# Designing an antibody Fv against a DUF2795 domain-containing protein

The site on this DUF2795 domain-containing protein posed a problem of mixed chemistry. Acidic and basic side chains shared its helices and loops with small alanines and a phenylalanine, so a binder had to cover nonpolar surface without burying charges that lacked partners.

Target sequence: MAARPPQNDTSEPDSIEFGIAALADDVDTADIDYPADATEITRALDDVSVPIDAAGNTVAISDALAAAPKDRFDSRRDLLETLHPVFEEFRAKASKSLMGRLRSLVPF

Starting Fv: VH: EVQLVESGGGLVQPGGSLRLSCAASGFTISNYYMHWVRQAPGKGLEWVAKIYPYSGSTYYADSVKGRFTISADTSKNTAYLQMNSLRAEDTAVYYCSRELGRGSSSALAYWGQGTLVTVSS VL: DIQMTQSPSSLSASVGDRVTITCRASQDIDNYLAWYQQKPGKAPKLLIYSTFMDASGVPSRFSGSRSGTDFTLTISSLQPEDFATYYCQQYISKDSTTFGQGTKVEIK

The two are predicted to dock like this:
Amino acid sequence: MAARPPQNDTSEPDSIEFGIAALADDVDTADIDYPADATEITRALDDVSVPIDAAGNTVAISDALAAAPKDRFDSRRDLLETLHPVFEEFRAKASKSLMGRLRSLVPF
Amino acid sequence: EVQLVESGGGLVQPGGSLRLSCAASGFTISNYYMHWVRQAPGKGLEWVAKIYPYSGSTYYADSVKGRFTISADTSKNTAYLQMNSLRAEDTAVYYCSRELGRGSSSALAYWGQGTLVTVSS
Amino acid sequence: DIQMTQSPSSLSASVGDRVTITCRASQDIDNYLAWYQQKPGKAPKLLIYSTFMDASGVPSRFSGSRSGTDFTLTISSLQPEDFATYYCQQYISKDSTTFGQGTKVEIK
């Protein structure tokens, strides 16, 4: 009879990551040579779709980069810090979409 | 300033051929998918083809597969649409368009003014 | 193939009205949805990409929203210059894209 694995390892669910946290894993795997521009980053990431909230919304990295205020990045930190407010804007607009639908259901 | 200028439209008989050009300025076409989208008179938009010039990857609508060929010459910053075996239903304004995002599926942010292709006896 | 069905085919509204245009996808397209405005004799103009994001220079009265595979373009206060035909477009597939058949907005 095989020994039972450590129970804390088998009983914990996987964490759910959004925005920068989710993107950071893909960025680390891609081995990007900085400085890099938006074209090089999109190619290295194979245009990954980044989950941005628990409602299942995603955004393609190419669309996120198109919304950023610049298209050339000196480091991993520069890239992630630049994209953070872009993901927050997307999340805010998605949230407003839900709020607008809920308000339209109220008779008054 | 991003600009796209289509040329090469005209009157052609059924079964004929025509080559459209899309001269791009203000950006390097190798970085973006370039599209052709057409609009028959009084009708809606119909996607035709796209190319990613960096890789040479091409994709076509079923209605034009085997008859149309999209290509690019990055040294001239120009995309092309070779149209063979033309039919009356190919009559349309043909727009060249560039995607917003780089190197991926993205929305069509920049459009030329179009070139008219008329296929008629 | 992913079909995009717009409704209504046309509508008439007064300046200042709230206008909604709906586009239904035949399958899940995530947030890969764009809206375009086309005025007679002109090329289309991108209004909204990634379901919620405003393209550059687009007035704030235009907004996008989503419920499942139903996507909505809203014009919060219709202006005379908003007389146009509007198209949705899905761009989830790498090898194809499709437009809705269009919605013509006429100002009373």
């Amino acid at each position: 009879m095989a020994a039972r694995p450590p129970q804390n390892d088998t009983s914990e669910p996987d964490s759910i990551e959004f925005g920068i946290a989710a993107l950071a894993d893909d960025v680390d795997t891609a081995d990007i040579d900085y400085p890099a521009d938006a074209t090089e980053i999109t190619r290295a990431l194979d245009d990954v779709s980044v989950p941005i909230d628990a409602a299942g919304n995603t955004v393609a990295i190419s669309d996120a980069l198109a919304a950023a205020p610049k298209d050339r990045f000196d480091s991993r930190r520069d890239l992630l810090e630049t994209l953070h407010p872009v993901f927050e804007e997307f999340r805010a607009k998605a949230s407003k979409s839900l709020m607008g639908r809920l308000r339209s259901l109220v008779p008054f | 300033e991003v600009q796209l200028v289509e040329s090469g439209g005209g009157l052609v008989q059924p079964g004929g051929s025509l080559r459209l050009s899309c001269a791009a300025s203000g950006f390097t076409i190798s970085n973006y998918y370039m599209h052709w989208v057409r609009q028959a008179p009084g009708k809606g938009l119909e996607w035709v083809a796209k190319i990613y010039p960096y890789s040479g990857s091409t994709y076509y609508a079923d209605s034009v597969k085997g008859r149309f060929t999209i290509s690019a010459d990055t040294s001239k910053n120009t995309a092309y649409l070779q149209m063979n075996s033309l039919r009356a239903e190919d009559t349309a304004v043909y727009y060249c368009s560039r995607e917003l995002g780089r190197g991926s599926s993205s929305a069509l942010a920049y459009w030329g003014q179009g070139t008219l292709v008329t296929v008629s006896s | 193939d992913i079909q995009m069905t717009q409704s209504p085919s046309s509508l008439s509204a007064s300046v200042g009205d709230r206008v909604t245009i709906t586009c239904r996808a035949s399958q899940d397209i995530d947030n890969y949805l764009a809206w375009y405005q086309q005025k007679p004799g002109k090329a289309p103009k991108l209004l909204i990409y990634s379901t919620f994001m405003d393209a550059s220079g687009v007035p704030s009265r235009f907004s996008g929203s989503r419920s499942g595979t139903d996507f909505t373009l809203t014009i919060s206060s219709l202006q005379p210059e908003d007389f146009a035909t509007y198209y949705c477009q899905q761009y989830i597939s790498k090898d194809s894209t499709t437009f809705g058949q269009g919605t013509k907005v006429e100002i009373k």

All structures and binding effects described here were predicted by computer, and none was measured in a laboratory. A script chose the substitutions, applying each step to the running best. HC and LC mark the binder's heavy and light chains, residues without either label belong to the target, and numbering is sequential along each chain rather than by an antibody scheme.

Step 1. HC S106E + LC N31F changed two polar contacts. HC S106 had hydrogen-bonded to D63, while LC N31 had bonded to N57 and the T58 backbone and rested against F90. The variant ranked far lower than the starting design and could not be placed reliably on the target. A glutamate facing acidic D63 and the loss of the asparagine's bonds were both plausible causes.

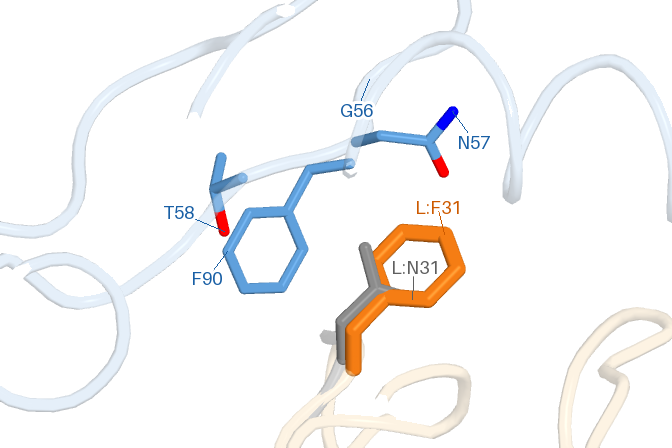
LC N31F near N57, T58 and F90, with the old side chain gray, the new one orange and target residues blue. The close-ups each come from a single predicted structure, whose polar contacts are dashed; the discussion ignores those that don't recur across predictions.

Step 2. HC N31G + HC G103S altered marginal contacts: HC N31 had grazed T39 and R43, and HC G103 had grazed T42. This pair ranked lower. The new serine hydrogen-bonded to S62 and the new glycine still brushed T39, so the contacts did not readily explain the drop.

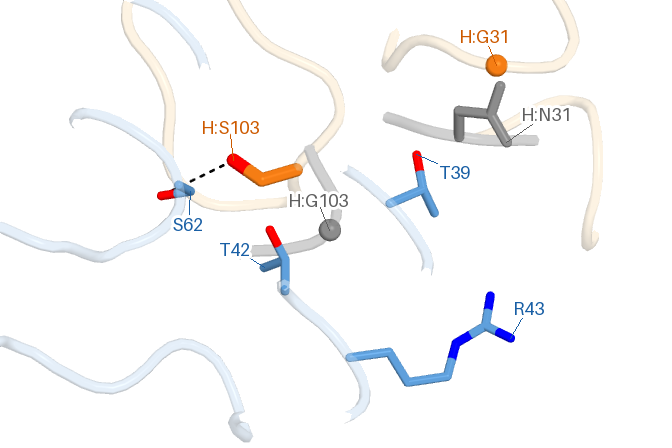
HC G103S + HC N31G with target T39, T42, R43 and S62.

Step 3. HC R102E + HC A109G reversed the charge of a CDR-H3 arginine that lay against A38 and T39 and formed a salt bridge with D71. HC A109 had no steady contact. The result ranked far lower, with no dependable pose. Repulsion from D71 may have contributed, as may extra loop flexibility from the glycine.

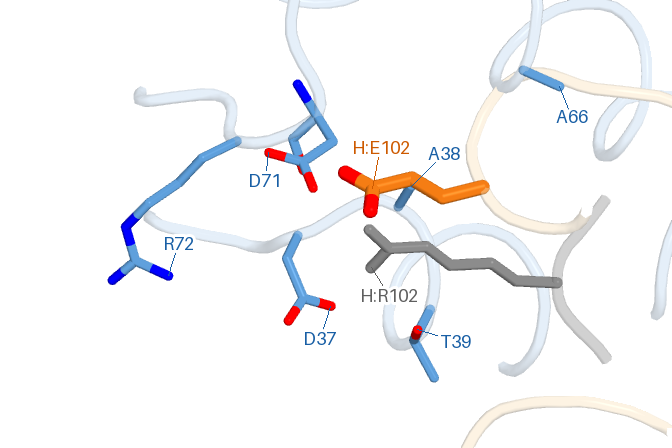
HC R102E laid onto the earlier pose, near D37, A38, T39 and D71.

Step 4. HC N31D + HC Y52D put acids where HC N31 had skimmed T39 and R43 and HC Y52 had hydrogen-bonded to R43. The design ranked higher and became the running best. HC D52 formed a salt bridge with R43, while HC D31 only brushed T39. HC R102 also gained a backbone hydrogen bond to T42 and stopped packing against D71. Charge pairing with R43 was a likely benefit, though neither substitution was tested alone.

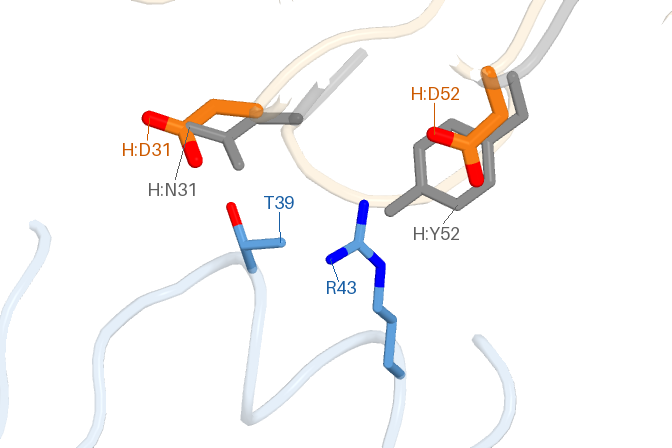
HC Y52D + HC N31D beside target T39 and R43.

Step 5. HC D31E + LC Y49A lengthened the acid that grazed T39 and trimmed a framework tyrosine that leaned on D63. Together they ranked far lower. The alanine made no steady contact, LC N31 lost its bond to N57, and HC R102 gave up links to D37 and T42 while settling back against D71. Removing the ring may have unsettled the wider interface.

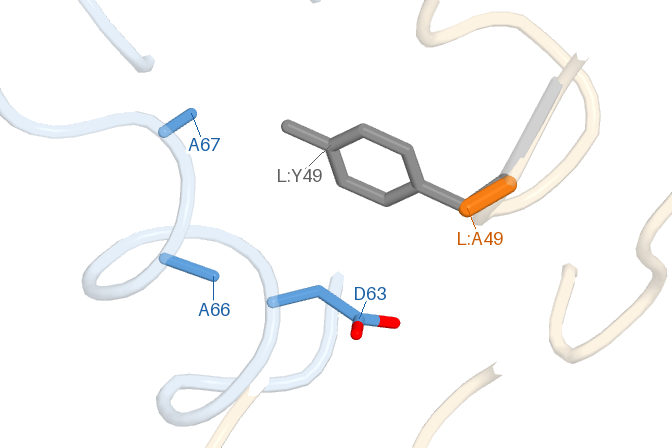
LC Y49A with target D63, A66 and A67.

Step 6. HC R102G + LC D30V replaced an arginine that formed salt bridges with D37 and D71 and hydrogen bonds with T39 and T42, along with an aspartate that skimmed T58. This combination ranked far lower. The glycine only brushed T39, and the valine remained marginal at T58. The cost could have come from the lost arginine contacts, from a nonpolar valine at the interface edge, or from their combination.

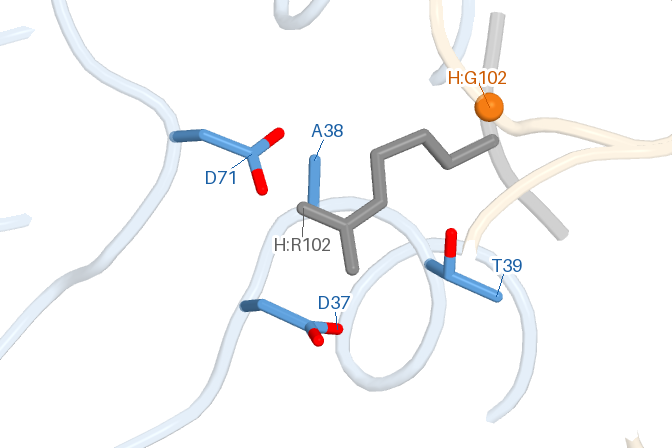
HC R102G near target D37, A38, T39 and D71.

Step 7. LC D30H + LC F52K changed the same peripheral aspartate and a CDR-L2 phenylalanine that lay along K93, A94 and S97. The variant ranked far lower, and its placement became uncertain. A flat ring suits a helix surface, whereas lysine probably covered it poorly and brought positive charge close to K93.

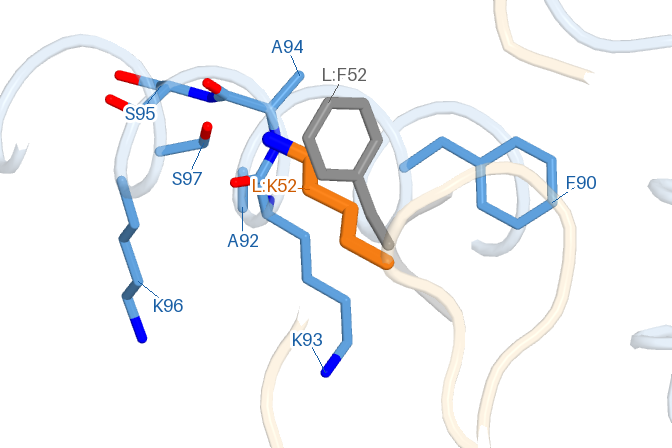
LC F52K laid onto the earlier pose, beside F90, K93, A94 and S97.

Step 8. HC S30D + HC R102G changed a CDR-H1 serine that just reached R43 and again removed the arginine spanning D37, T39 and D71. The pair ranked higher and was carried forward. HC D30 made a backbone hydrogen bond to R43, and the glycine grazed T39 and T42. The gain came despite HC D31 sitting near like-charged D37 and HC S106 losing its bond to D63. The arginine was evidently dispensable here, suggesting that the acid near R43 compensated, that LC D30V had hurt in step 6, or both.

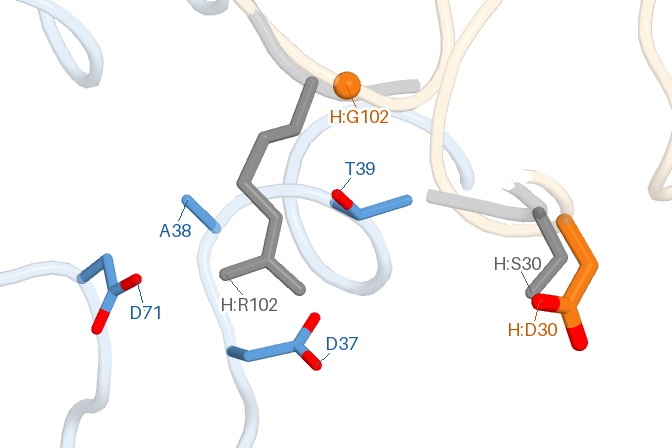
HC R102G + HC S30D, with target D37, A38, T39 and D71 drawn.

Step 9. LC D54T + LC Y91V replaced an aspartate salt-bridged to K93 and a CDR-L3 tyrosine that rested on D63 and hydrogen-bonded to it. The design ranked far lower and had no reliable pose. Threonine lacks the charge and valine the hydroxyl, so either loss could have been responsible.

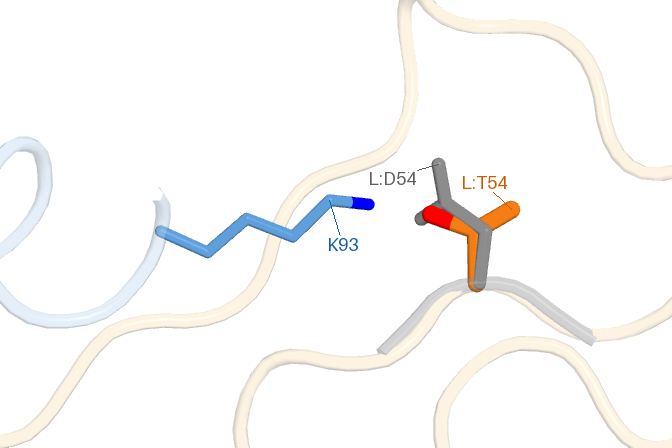
LC D54T laid onto the earlier pose, next to K93.

Step 10. LC Y32R + LC D95L exchanged a CDR-L1 tyrosine, which bonded to S49 and covered A60, and an aspartate with no steady contact. Ranking higher, this variant became the running best. LC R32 still covered A60, but also formed salt bridges with D47 and D63 and a hydrogen bond with S62. Arginine's broad, positive tip can engage several oxygens at once, which probably helped. LC L95 made no steady contact, though removing its predecessor's negative charge may have contributed.

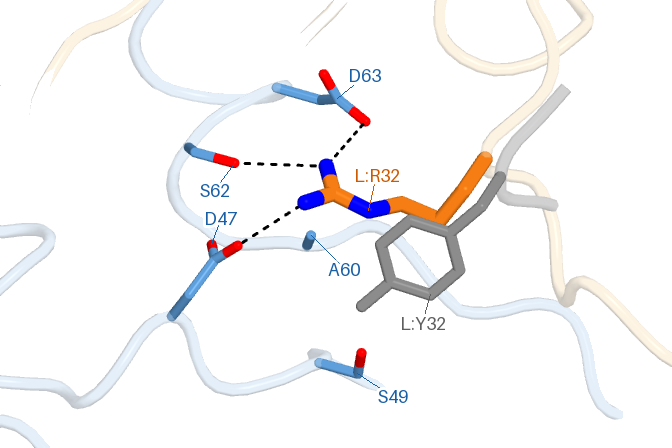
LC Y32R among target D47, S49, A60, S62 and D63.

Step 11. HC A107G + LC R32H changed an alanine without a steady partner and the arginine linking D47, S62 and D63. The result ranked lower. The glycine found no partner either, and histidine only skimmed S49 and A60. Being shorter and mostly neutral, it probably could not stand in for arginine between the acids.

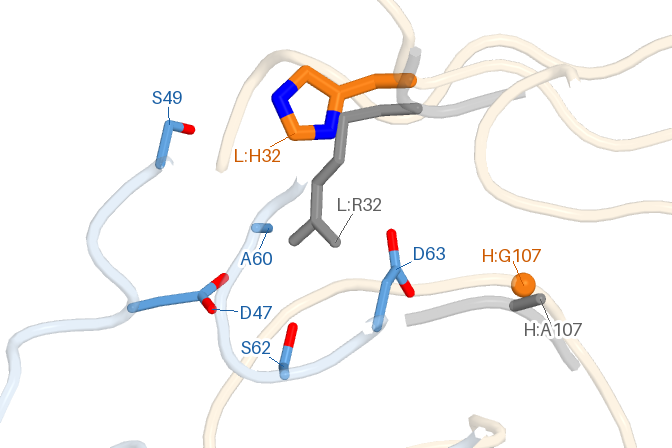
LC R32H + HC A107G with target D47, S49, A60, S62 and D63.

Step 12. HC Y54T + LC R32N replaced a CDR-H2 ring lying against R43 and the arginine paired with D47 and D63. These substitutions ranked far lower. Threonine scarcely reached R43 and asparagine had no steady contact, suggesting that shorter side chains had loosened two parts of the interface at once.

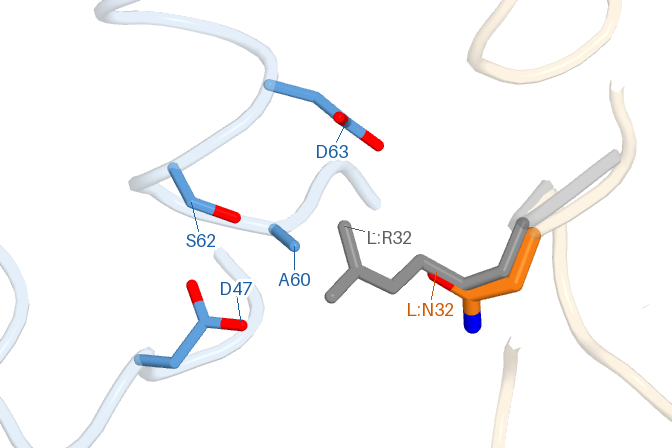
LC R32N near target D47, A60, S62 and D63.

Step 13. HC S104K + LC Y49G altered a serine hydrogen-bonded to D47 and the tyrosine resting on D63. The variant ranked far lower, and no trustworthy pose emerged. Despite its suitable charge, lysine may have been too large for the serine's space. Losing the LC Y49 ring, as in step 5, was another plausible cause.

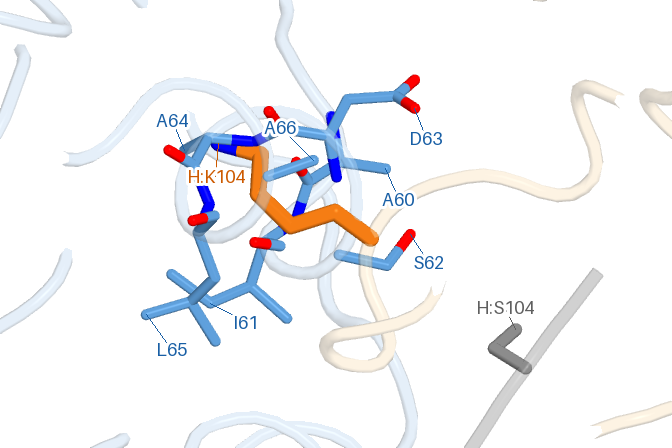
HC S104K laid onto the earlier pose, beside the target stretch from A60 to A66.

Step 14. HC S106R + LC R32Y put arginine at a serine that now only grazed D63, and restored tyrosine in place of the arginine bridging D47 and D63. This exchange ranked lower. HC R106 formed a salt bridge with D47 and LC Y32 regained its bond to S49, but HC S104 lost D47 and LC Y91 stopped packing against D63. The position of the positive charge seemed to matter, since the new arginine did not make up for the old one.

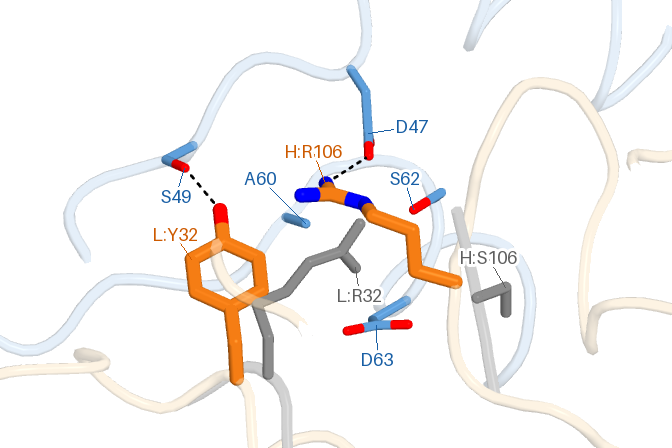
LC R32Y + HC S106R around target D47, S49, A60, S62 and D63.

Step 15. LC R32H + LC Y91F changed two partners of D63, one salt-bridged and one hydrogen-bonded. The pair ranked far lower. Neither new residue held a steady contact. The drop exceeded that of step 11, which shared the histidine, hinting that the tyrosine's hydroxyl mattered.

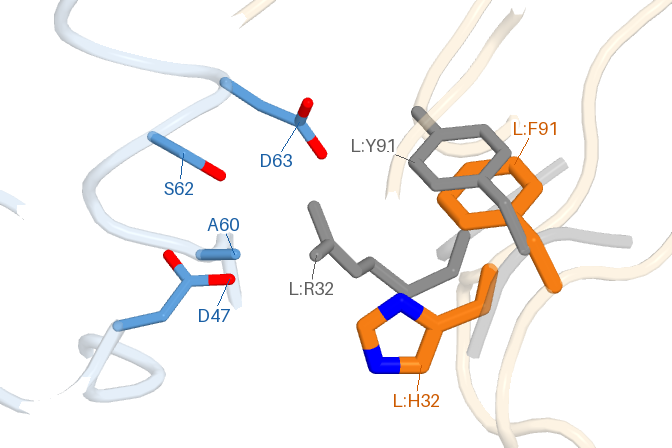
LC R32H + LC Y91F with target D47, A60, S62 and D63.

Step 16. LC F52G + LC M53V shrank neighbors in CDR-L2. The phenylalanine had covered F90, K93, A94 and S97, and the methionine had lain against E89 and F90. The design ranked far lower and could not be positioned with confidence, probably because too little nonpolar surface remained to meet this helix.

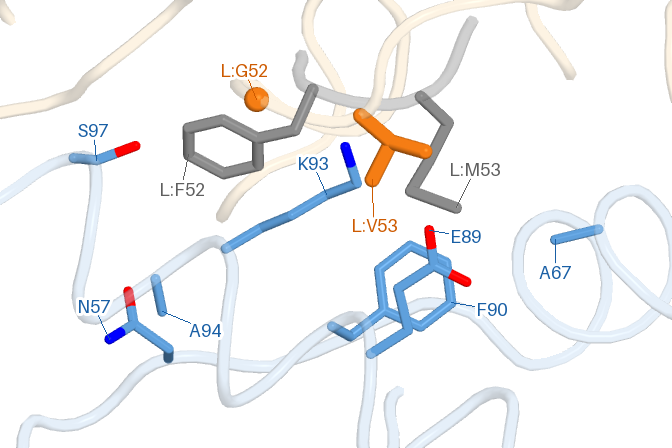
LC F52G + LC M53V facing target E89, F90, K93, A94 and S97.

Step 17. LC D30Y + LC S50V replaced an aspartate that brushed S49 and T58 and a serine hydrogen-bonded to D63. The outcome was a far lower rank. The tyrosine found no steady contact, while valine pressed against D63 and F90, and LC Y49 lost its packing on D63. Covering a carboxylate while removing its hydrogen bond was a likely penalty.

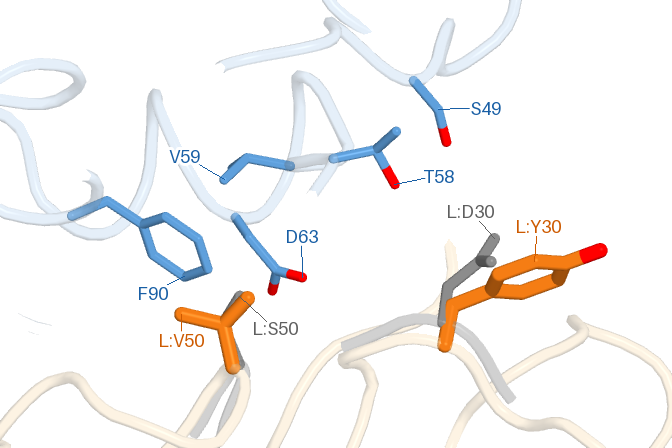
LC S50V + LC D30Y near target S49, T58, V59, D63 and F90.

Step 18. HC Y54F + LC S50D removed the hydroxyl from the ring against R43 and put an acid in place of the serine bonded to D63. This variant ranked far lower, with an unresolved pose. Repulsion between LC D50 and D63 seemed the likelier cause, although the pairing left that unproven.

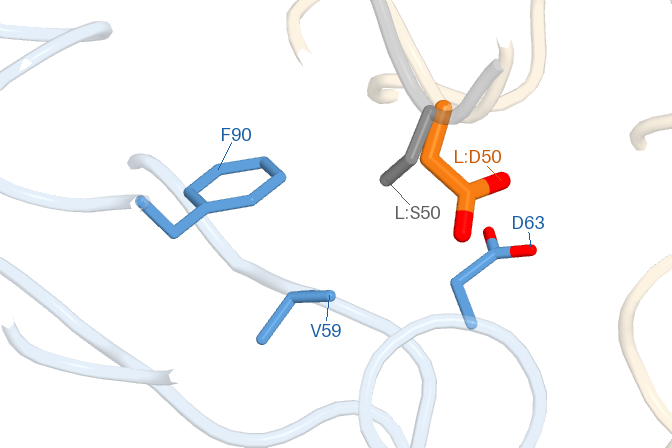
LC S50D laid onto the earlier pose, near V59, D63 and F90.

The overall best was the design from step 10, carrying HC S30D + HC N31D + HC Y52D + HC R102G + LC Y32R + LC D95L. It ranked far higher than the start, and its interface was predicted with confidence.

Final Fv: VH: EVQLVESGGGLVQPGGSLRLSCAASGFTIDDYYMHWVRQAPGKGLEWVAKIDPYSGSTYYADSVKGRFTISADTSKNTAYLQMNSLRAEDTAVYYCSRELGGGSSSALAYWGQGTLVTVSS VL: DIQMTQSPSSLSASVGDRVTITCRASQDIDNRLAWYQQKPGKAPKLLIYSTFMDASGVPSRFSGSRSGTDFTLTISSLQPEDFATYYCQQYISKLSTTFGQGTKVEIK

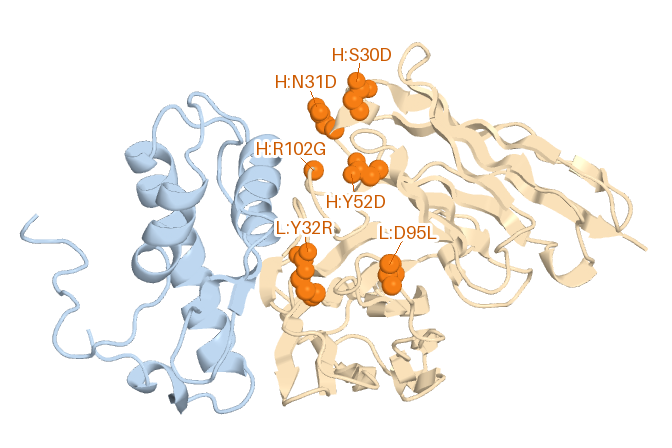
The whole final complex, with the target pale blue, the binder pale orange and side chains that differ from the start as orange spheres.

The predictions favored a binder that met the target's D47 and D63 with a well-placed positive charge and hydrogen-bond donors. Arginine at LC 32 reached both acids, HC S104 bonded to D47, and LC S50 and LC Y91 bonded to D63, with the LC Y49 ring alongside. LC K94 paired with D46, and the LC N31 amide held N57 and the T58 backbone.

Along the helix from E89 to S97, they favored bulky nonpolar side chains at LC 52 and LC 53, with an acid at LC 54 for K93. Near R43, they favored a ring at HC 54 and aspartates in CDR-H1 and CDR-H2, although the bonds first made by HC D30 and HC D52 were not among the final model's main contacts.

Because substitutions came in pairs, the warnings are inferences. The predictions argued against acids or valine beside D63, against shorter replacements for LC R32, and against stripping the rings from LC Y49, LC F52 or LC Y91. They also cautioned against judging a residue by its contacts alone, since the well-connected HC R102 ended up as a glycine.